# Nanobody mutants against a Cystobacterineae DUF4440 protein

The target is a DUF4440 domain-containing protein from Cystobacterineae.

Target sequence, possibly a single domain: MVEDFHKRIRWKDFRGAARHLVPERREAFLRARAELHDERDLTISDFEVLDAQLTADGMRAFVTTRLQWMRLPSPSEQTATVTEEYLYVQQEKTWQLERMLDGPFAGELP

Starting nanobody, numbered sequentially: QVQLQESGGGLVQAGGSLRLSCAASGSSISGNVAGWYRQAPGKQREFVAISLLGGTIYAGSVKGRFTISRDNAKNTVYLQMNSLEPEDTAVYYCNVLAGRREYWGQGTQVTVSA

All structures and outcomes come from computational prediction, not measurement, and real binding may differ.

## 1. I57V+R100I

The I57V+R100I mutant ranks far lower than the starting design, which remains the working design. Originally, I57 in CDR2 rests against target M1 and A52, while R100 in CDR3 lies along target loop residues A56 and D57. Valine shortens a hydrophobic contact, and isoleucine removes a positive charge beside an aspartate. The mutant cannot be placed reliably on the target, and either mutation could be responsible.

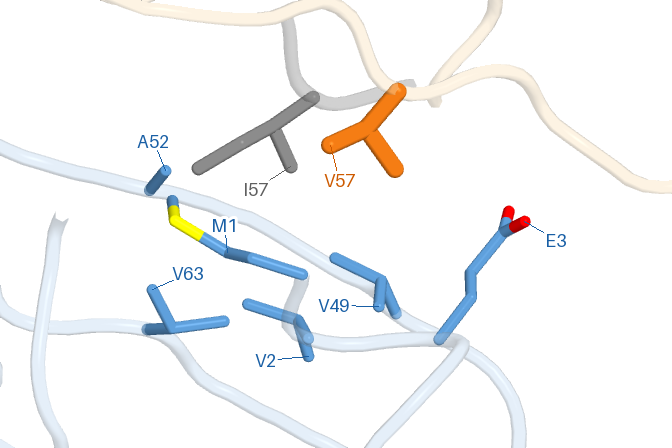
I57V near target M1, V2, V49 and A52, with the old side chain in gray, the new one in orange and target residues in blue. Only one of the repeated predictions is pictured each time, with dashes for its possible hydrogen bonds; the text follows the consensus of the predictions, so the two can differ.

## 2. A34M

A34M is strongly disfavored by the calculation and is dropped. A34 in CDR1 has no consistent contact with the target, and the mutant yields no dependable complex, so contacts do not explain the result. The longer methionine may crowd the nanobody's own core.

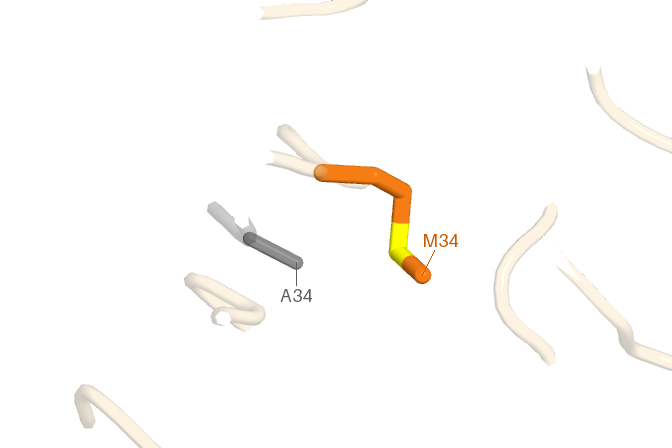
A34M, with no target residue close enough to be drawn.

## 3. I50L+Y58I+L97I

I50L+Y58I+L97I comes out ahead in the prediction and becomes the working design. In CDR2, I50 only grazes target A52 and L54, whereas L50 sits against A52. In CDR3, I97 turns glancing contacts into close ones with target L54 and A56. Position 58 stays peripheral. Binder L52 also gains target M1, and I57 gains target V2. A snugger hydrophobic fit plausibly explains the improvement, though no single mutation can be credited.

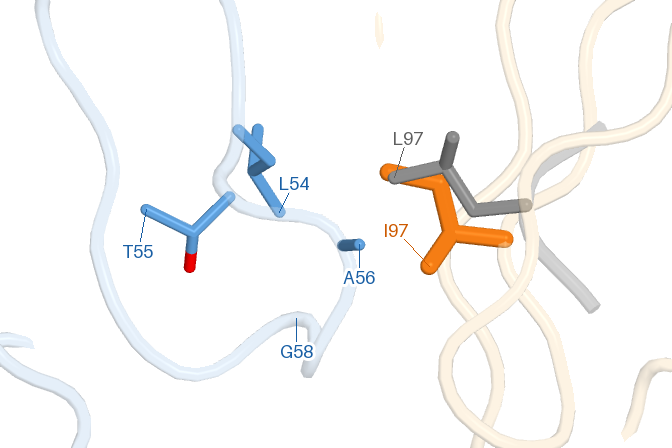
L97I beside target L54, T55, A56 and G58.

## 4. V33F+L52E+L53V

V33F+L52E+L53V is predicted to bind worse than the working design and is not kept. Beforehand, V33 in CDR1 contacts target L54, and L52 in CDR2 contacts target M1, L54 and W95. Neighboring L53 touches target Y88 and forms a backbone hydrogen bond with W95.

The mutant docks differently. F33 meets target T55 and R60, E52 lies against T55 and A56 with a hydrogen bond to the A56 backbone, and V53 loses regular contact. Placing a charge on a hydrophobic patch may contribute to the shift.

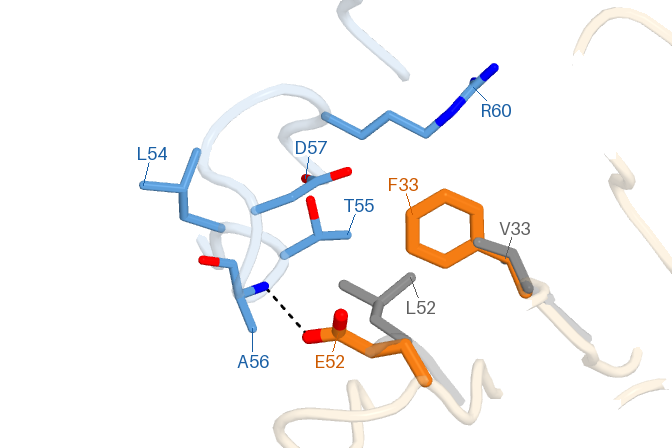
L52E and V33F near target L54, T55, A56 and R60, with the old binder superimposed on the new pose.

## 5. I57F

I57F alone falls far behind the working design and is discarded. I57 nestles among target M1, V2, V49 and A52, where the first helix meets a strand. With phenylalanine, the prediction finds no trustworthy binding arrangement. Both residues are hydrophobic, which suggests that this site is sensitive to size and shape.

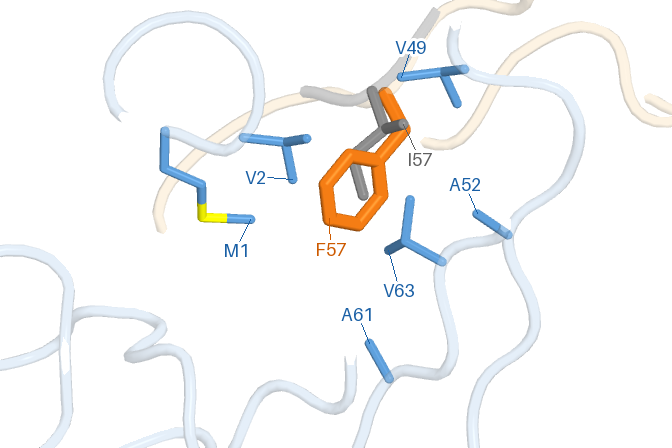
I57F among target M1, V2, V49 and A52.

## 6. I97H

The I97H mutant is expected to be a stronger binder and becomes the working design. Histidine keeps the contacts with target L54 and A56, adds G58 and forms a hydrogen bond to the T55 backbone. Its ring can both lie against the loop and pair with exposed backbone, which isoleucine's side chain cannot do. This apparently outweighs the loss of binder L52's contact with target L54, L53's hydrogen bond to W95 and I57's contact with A52.

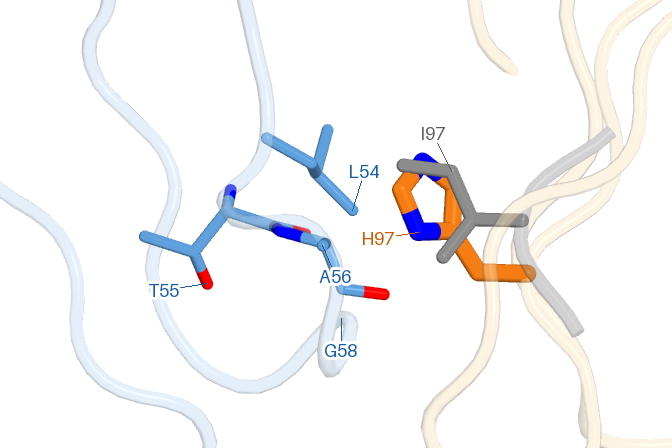
I97H beside target L54, T55, A56 and G58.

## 7. I57Y+A59G+R100K

With I57Y+A59G+R100K, the design ranks much lower, and the mutations are dropped. In the working design, I57 contacts target V2 and V49, A59 in CDR2 skims V49, and R100 lies against target D57 and M59. The mutant has no reliable placement. Tyrosine repeats the aromatic bulk of I57F and is a likely cause, although glycine's flexibility or lysine's smaller charged group may also matter.

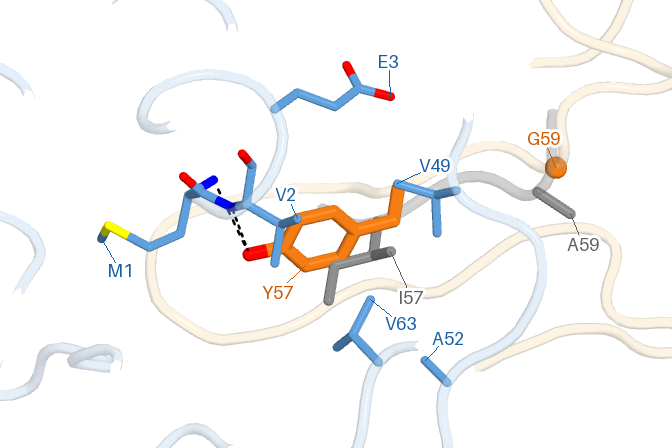
I57Y and A59G near target V2, E3, V49 and A52.

## 8. A34V+I58Y+H97T

The calculation heavily disfavors A34V+I58Y+H97T, leaving the working design unchanged. T97 only brushes target A56, giving up histidine's close loop contacts and its hydrogen bond to T55. V34 still lacks consistent target contact, and Y58 remains marginal. Binder L50 loses target L54, while L53, I57 and framework K63 regain interactions with target W95, A52 and E3, respectively. Threonine's short reach may explain the decline, but an internal effect of V34 is also possible.

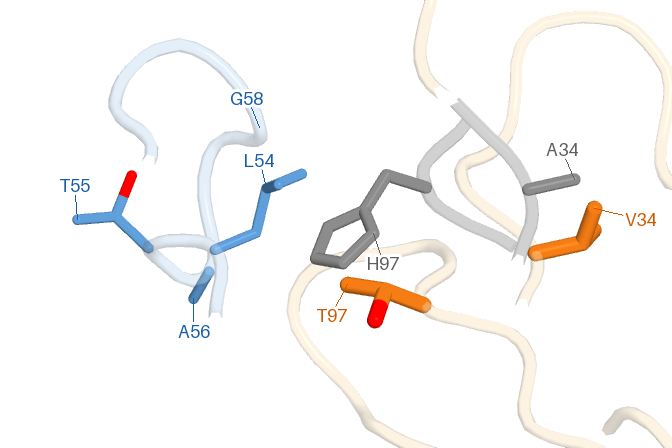
H97T and A34V, shown with target L54, T55, A56 and G58.

## 9. L53T+E102P

L53T+E102P is predicted to bind better, and both mutations enter the working design. T53 retains leucine's contacts with target Y88 and K93, and P102 in CDR3 retains glutamate's contact with target A56. Framework F47 gains target V49. These small differences do not fully explain the result. Threonine may suit a partly polar surface, while proline may stiffen CDR3 and removes a negative charge near the loop bearing target D57.

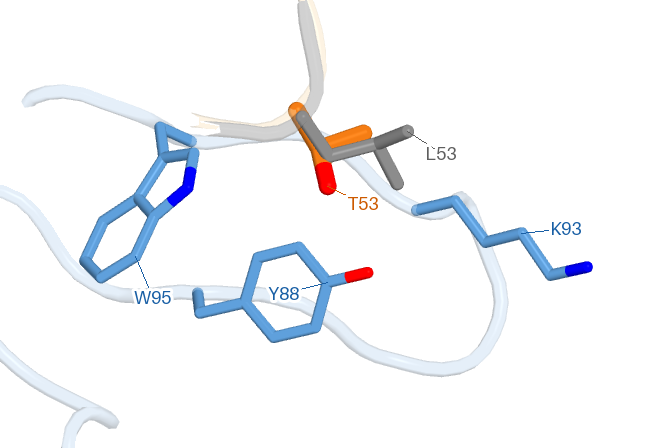
L53T near target Y88, K93 and W95.

## 10. L52N+I57V+R101Y

The L52N+I57V+R101Y mutant comes out far behind and is set aside. Polar N52 makes only faint contact with target M1 and W95, which leucine covers closely. V57 keeps target V49 but loses V2. Position 101 in CDR3 merely grazes target A56 with either side chain, and binder H97 loses its hydrogen bond to target T55. Reduced hydrophobic coverage by CDR2 is a plausible cause.

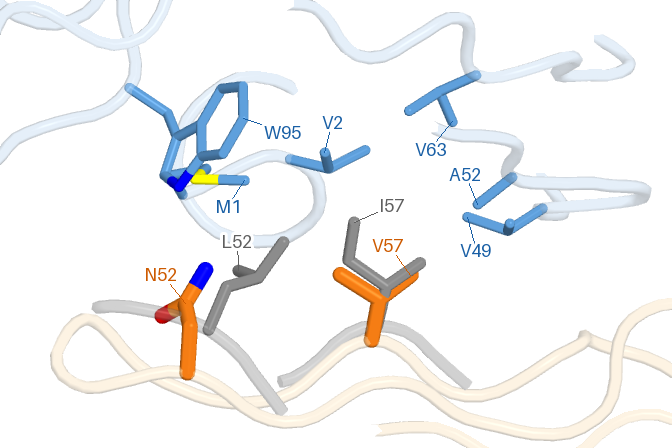
I57V and L52N near target M1, V2, V49 and W95.

## 11. L52N+I57T

L52N+I57T is expected to be a much weaker binder and is not retained. It replaces the leucine against target M1 and W95 and the isoleucine against target V2 and V49 with more polar residues. No credible complex emerges, consistent with this surface preferring hydrophobic partners, although the two effects cannot be separated.

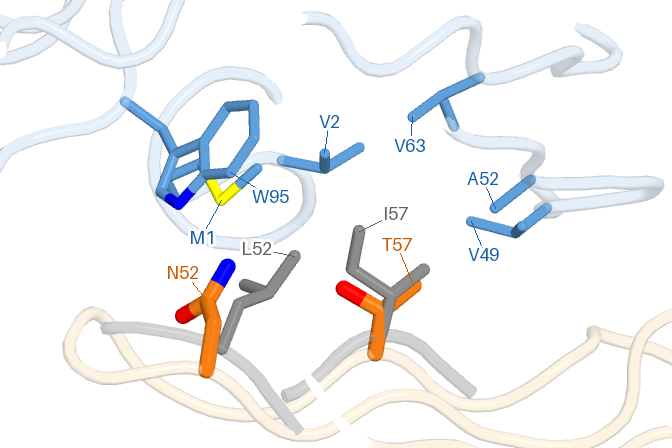
I57T and L52N near target M1, V2, V49 and W95, with the mutant superimposed on the earlier design's pose.

## 12. T53D+I57F

T53D+I57F ranks well below the working design, which stands. D53 touches and hydrogen bonds to target Y88 but loses threonine's contact with K93. F57 keeps target V2 and loses V49. Because I57F is strongly disfavored on its own, it could account for this result, leaving the value of aspartate unresolved.

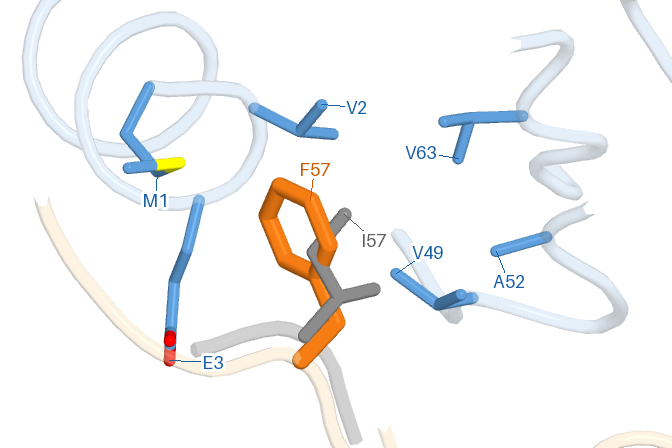
I57F near target M1, V2, V49 and A52.

## 13. G54M+R100H

G54M+R100H is disfavored by the calculation and is not adopted. R100 spans target D57 and M59 and hydrogen bonds to Q90. The shorter H100 touches D57 and bonds to its backbone, but loses M59 and Q90. In CDR2, position 54 trades a faint contact with target M1 for one with K93. Binder R101 gains a backbone hydrogen bond with target A56. The decline may reflect reduced reach at 100 or lost glycine flexibility at 54.

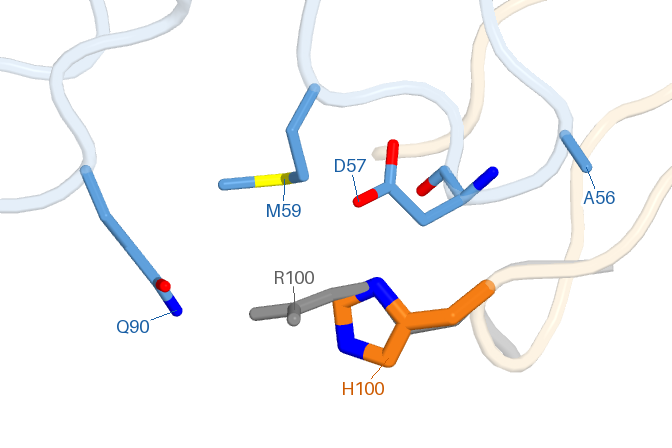
R100H near target A56, D57, M59 and Q90.

## 14. I58Y+H97S

Introducing I58Y+H97S lowers the ranking, so the working design is kept. H97 now hydrogen bonds to the backbones of target T55 and A56, whereas S97 makes neither bond and only skims L54 and G58. Y58, like isoleucine, grazes target V49, and binder F47 loses its contact there. As with threonine, a small polar side chain seems unable to replace the histidine ring, though I58Y may contribute.

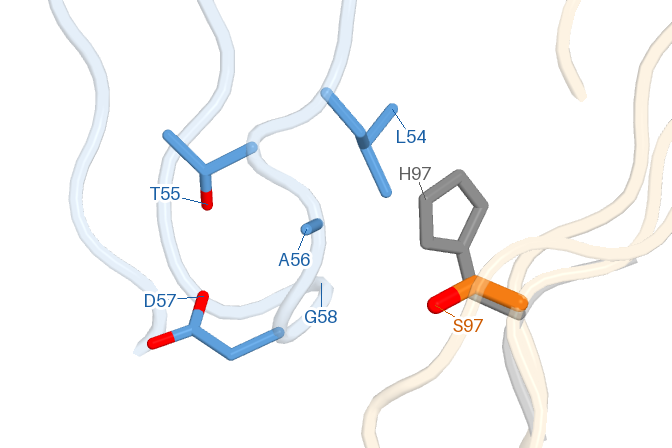
H97S beside the target segment from L54 to G58.

## 15. V33I+G54S+R101K

The prediction puts V33I+G54S+R101K behind the working design, and it is dropped. I33 extends valine's contact with target L54 to G58 and W95, but binder H97 loses its hydrogen bond to target T55. S54 lightly touches target K93, T94 and W95, and K101 remains marginal at A56. The larger I33 may disturb H97's fit on the same loop, or position 54 may need glycine.

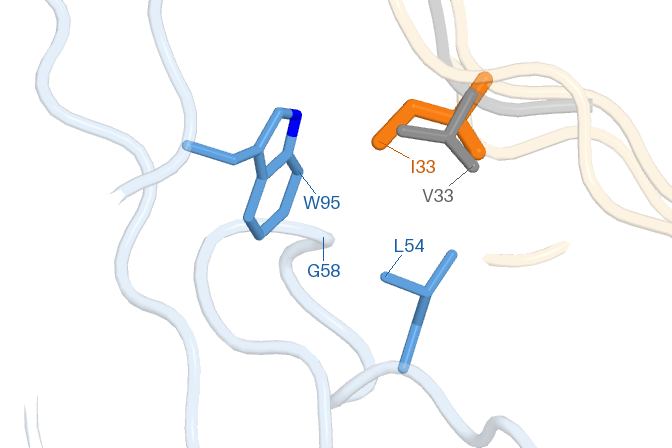
V33I near target L54, G58 and W95.

## 16. L50Y+I57V+P102L

L50Y+I57V+P102L is predicted to bind much worse and is discarded. Y50 and L102 preserve the contacts with target L54 and A56, respectively, but V57 exchanges target V2 and V49 for M1. Binder F47 also loses V49, and R100 loses target M59. New interactions of binder Y37 with target Q53 and T53 with W95 do not compensate. The loosened grip on V49 again implicates position 57, without isolating it.

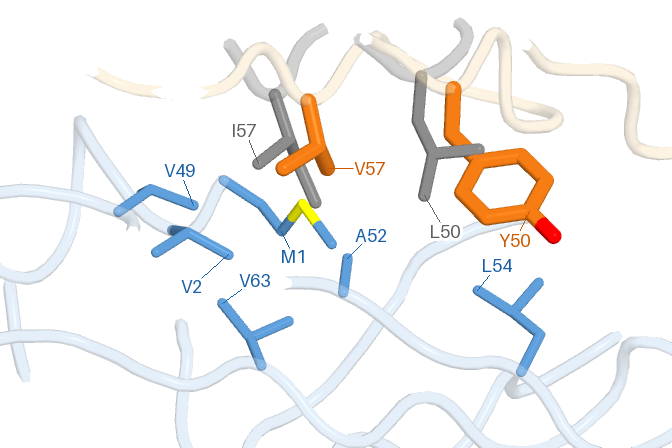
I57V and L50Y near target M1, V2, V49 and L54.

## 17. R100Y

R100Y ranks about level with the working design, which keeps its arginine. Tyrosine preserves the contacts with target D57 and M59 but lacks the hydrogen bond to Q90. This suggests that covering the loop matters more here than a positive charge or that bond.

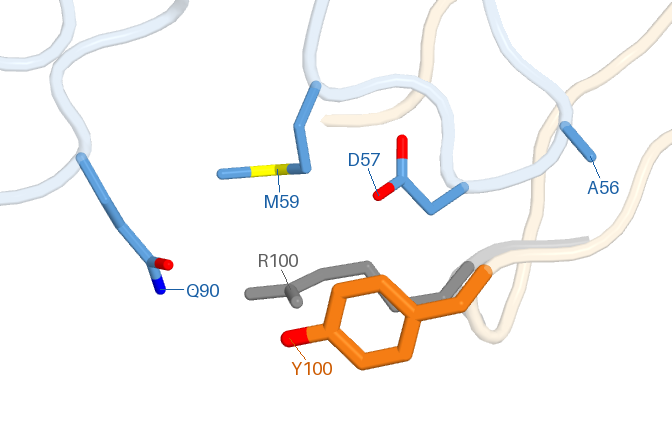
R100Y near target A56, D57, M59 and Q90.

## 18. H97T+P102E

H97T+P102E ranks far lower and is not carried forward. T97 keeps only light contact with target L54, T55, A56 and G58 and loses histidine's hydrogen bonds to the backbone. E102 no longer holds the contact that proline makes with A56. Both mutations loosen CDR3's hold on the target loop, which probably explains the drop.

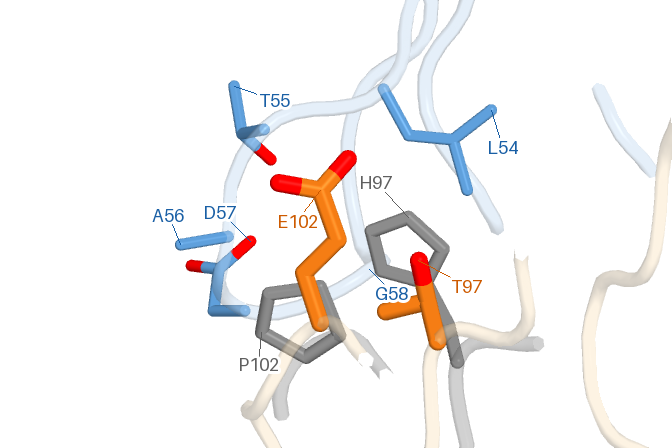
H97T and P102E near the target segment from L54 to G58.

## Final design and target preferences

The best design is mutant 9, which carries I50L+L53T+Y58I+I97H+E102P when written as successive gains, with position 97 passing from the original leucine through isoleucine to histidine. It ranks far higher than the starting design, and its interface is predicted with confidence.

Final sequence: QVQLQESGGGLVQAGGSLRLSCAASGSSISGNVAGWYRQAPGKQREFVALSLTGGTIIAGSVKGRFTISRDNAKNTVYLQMNSLEPEDTAVYYCNVHAGRRPYWGQGTQVTVSA

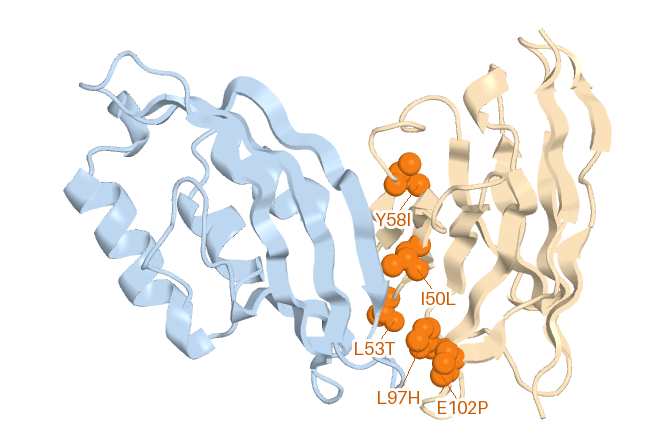
The final complex, with the target in pale blue, the binder in pale orange and side chains that differ from the start as orange spheres.

The predictions favor a binder that follows the target strand from V49 to L54 and grips the loop after it. Along the strand, binder Y37 and G60 hydrogen bond to the backbones of target A52 and V49, F47 covers V49, D51 and A52, and V33 and L50 meet L54. Binder K63 forms a salt bridge with target E3. Y37, F47, G60 and K63 are never mutated, so their importance is inferred from contacts alone.

In CDR2, the calculation prefers aliphatic side chains: leucine at 52 against target M1 and W95, and isoleucine at 57 against target V2 and V49. Every mutant that replaces I57 ranks far lower, although only phenylalanine is tested alone. Threonine at 53 is accommodated beside target Y88 and K93.

In CDR3, histidine at 97 is favored, apparently because it combines ring contact with hydrogen bonds to the target T55 and A56 backbone. Position 100 accepts arginine or tyrosine, both long enough to cover target D57 and M59, and proline at 102 sits against target A56.

The predictions argue against aromatic residues at 57 and methionine at 34. On evidence from combined mutations only, they also disfavor smaller residues at 57, polar or charged residues at 52, serine or threonine at 97, and enlarging V33, A34 or G54.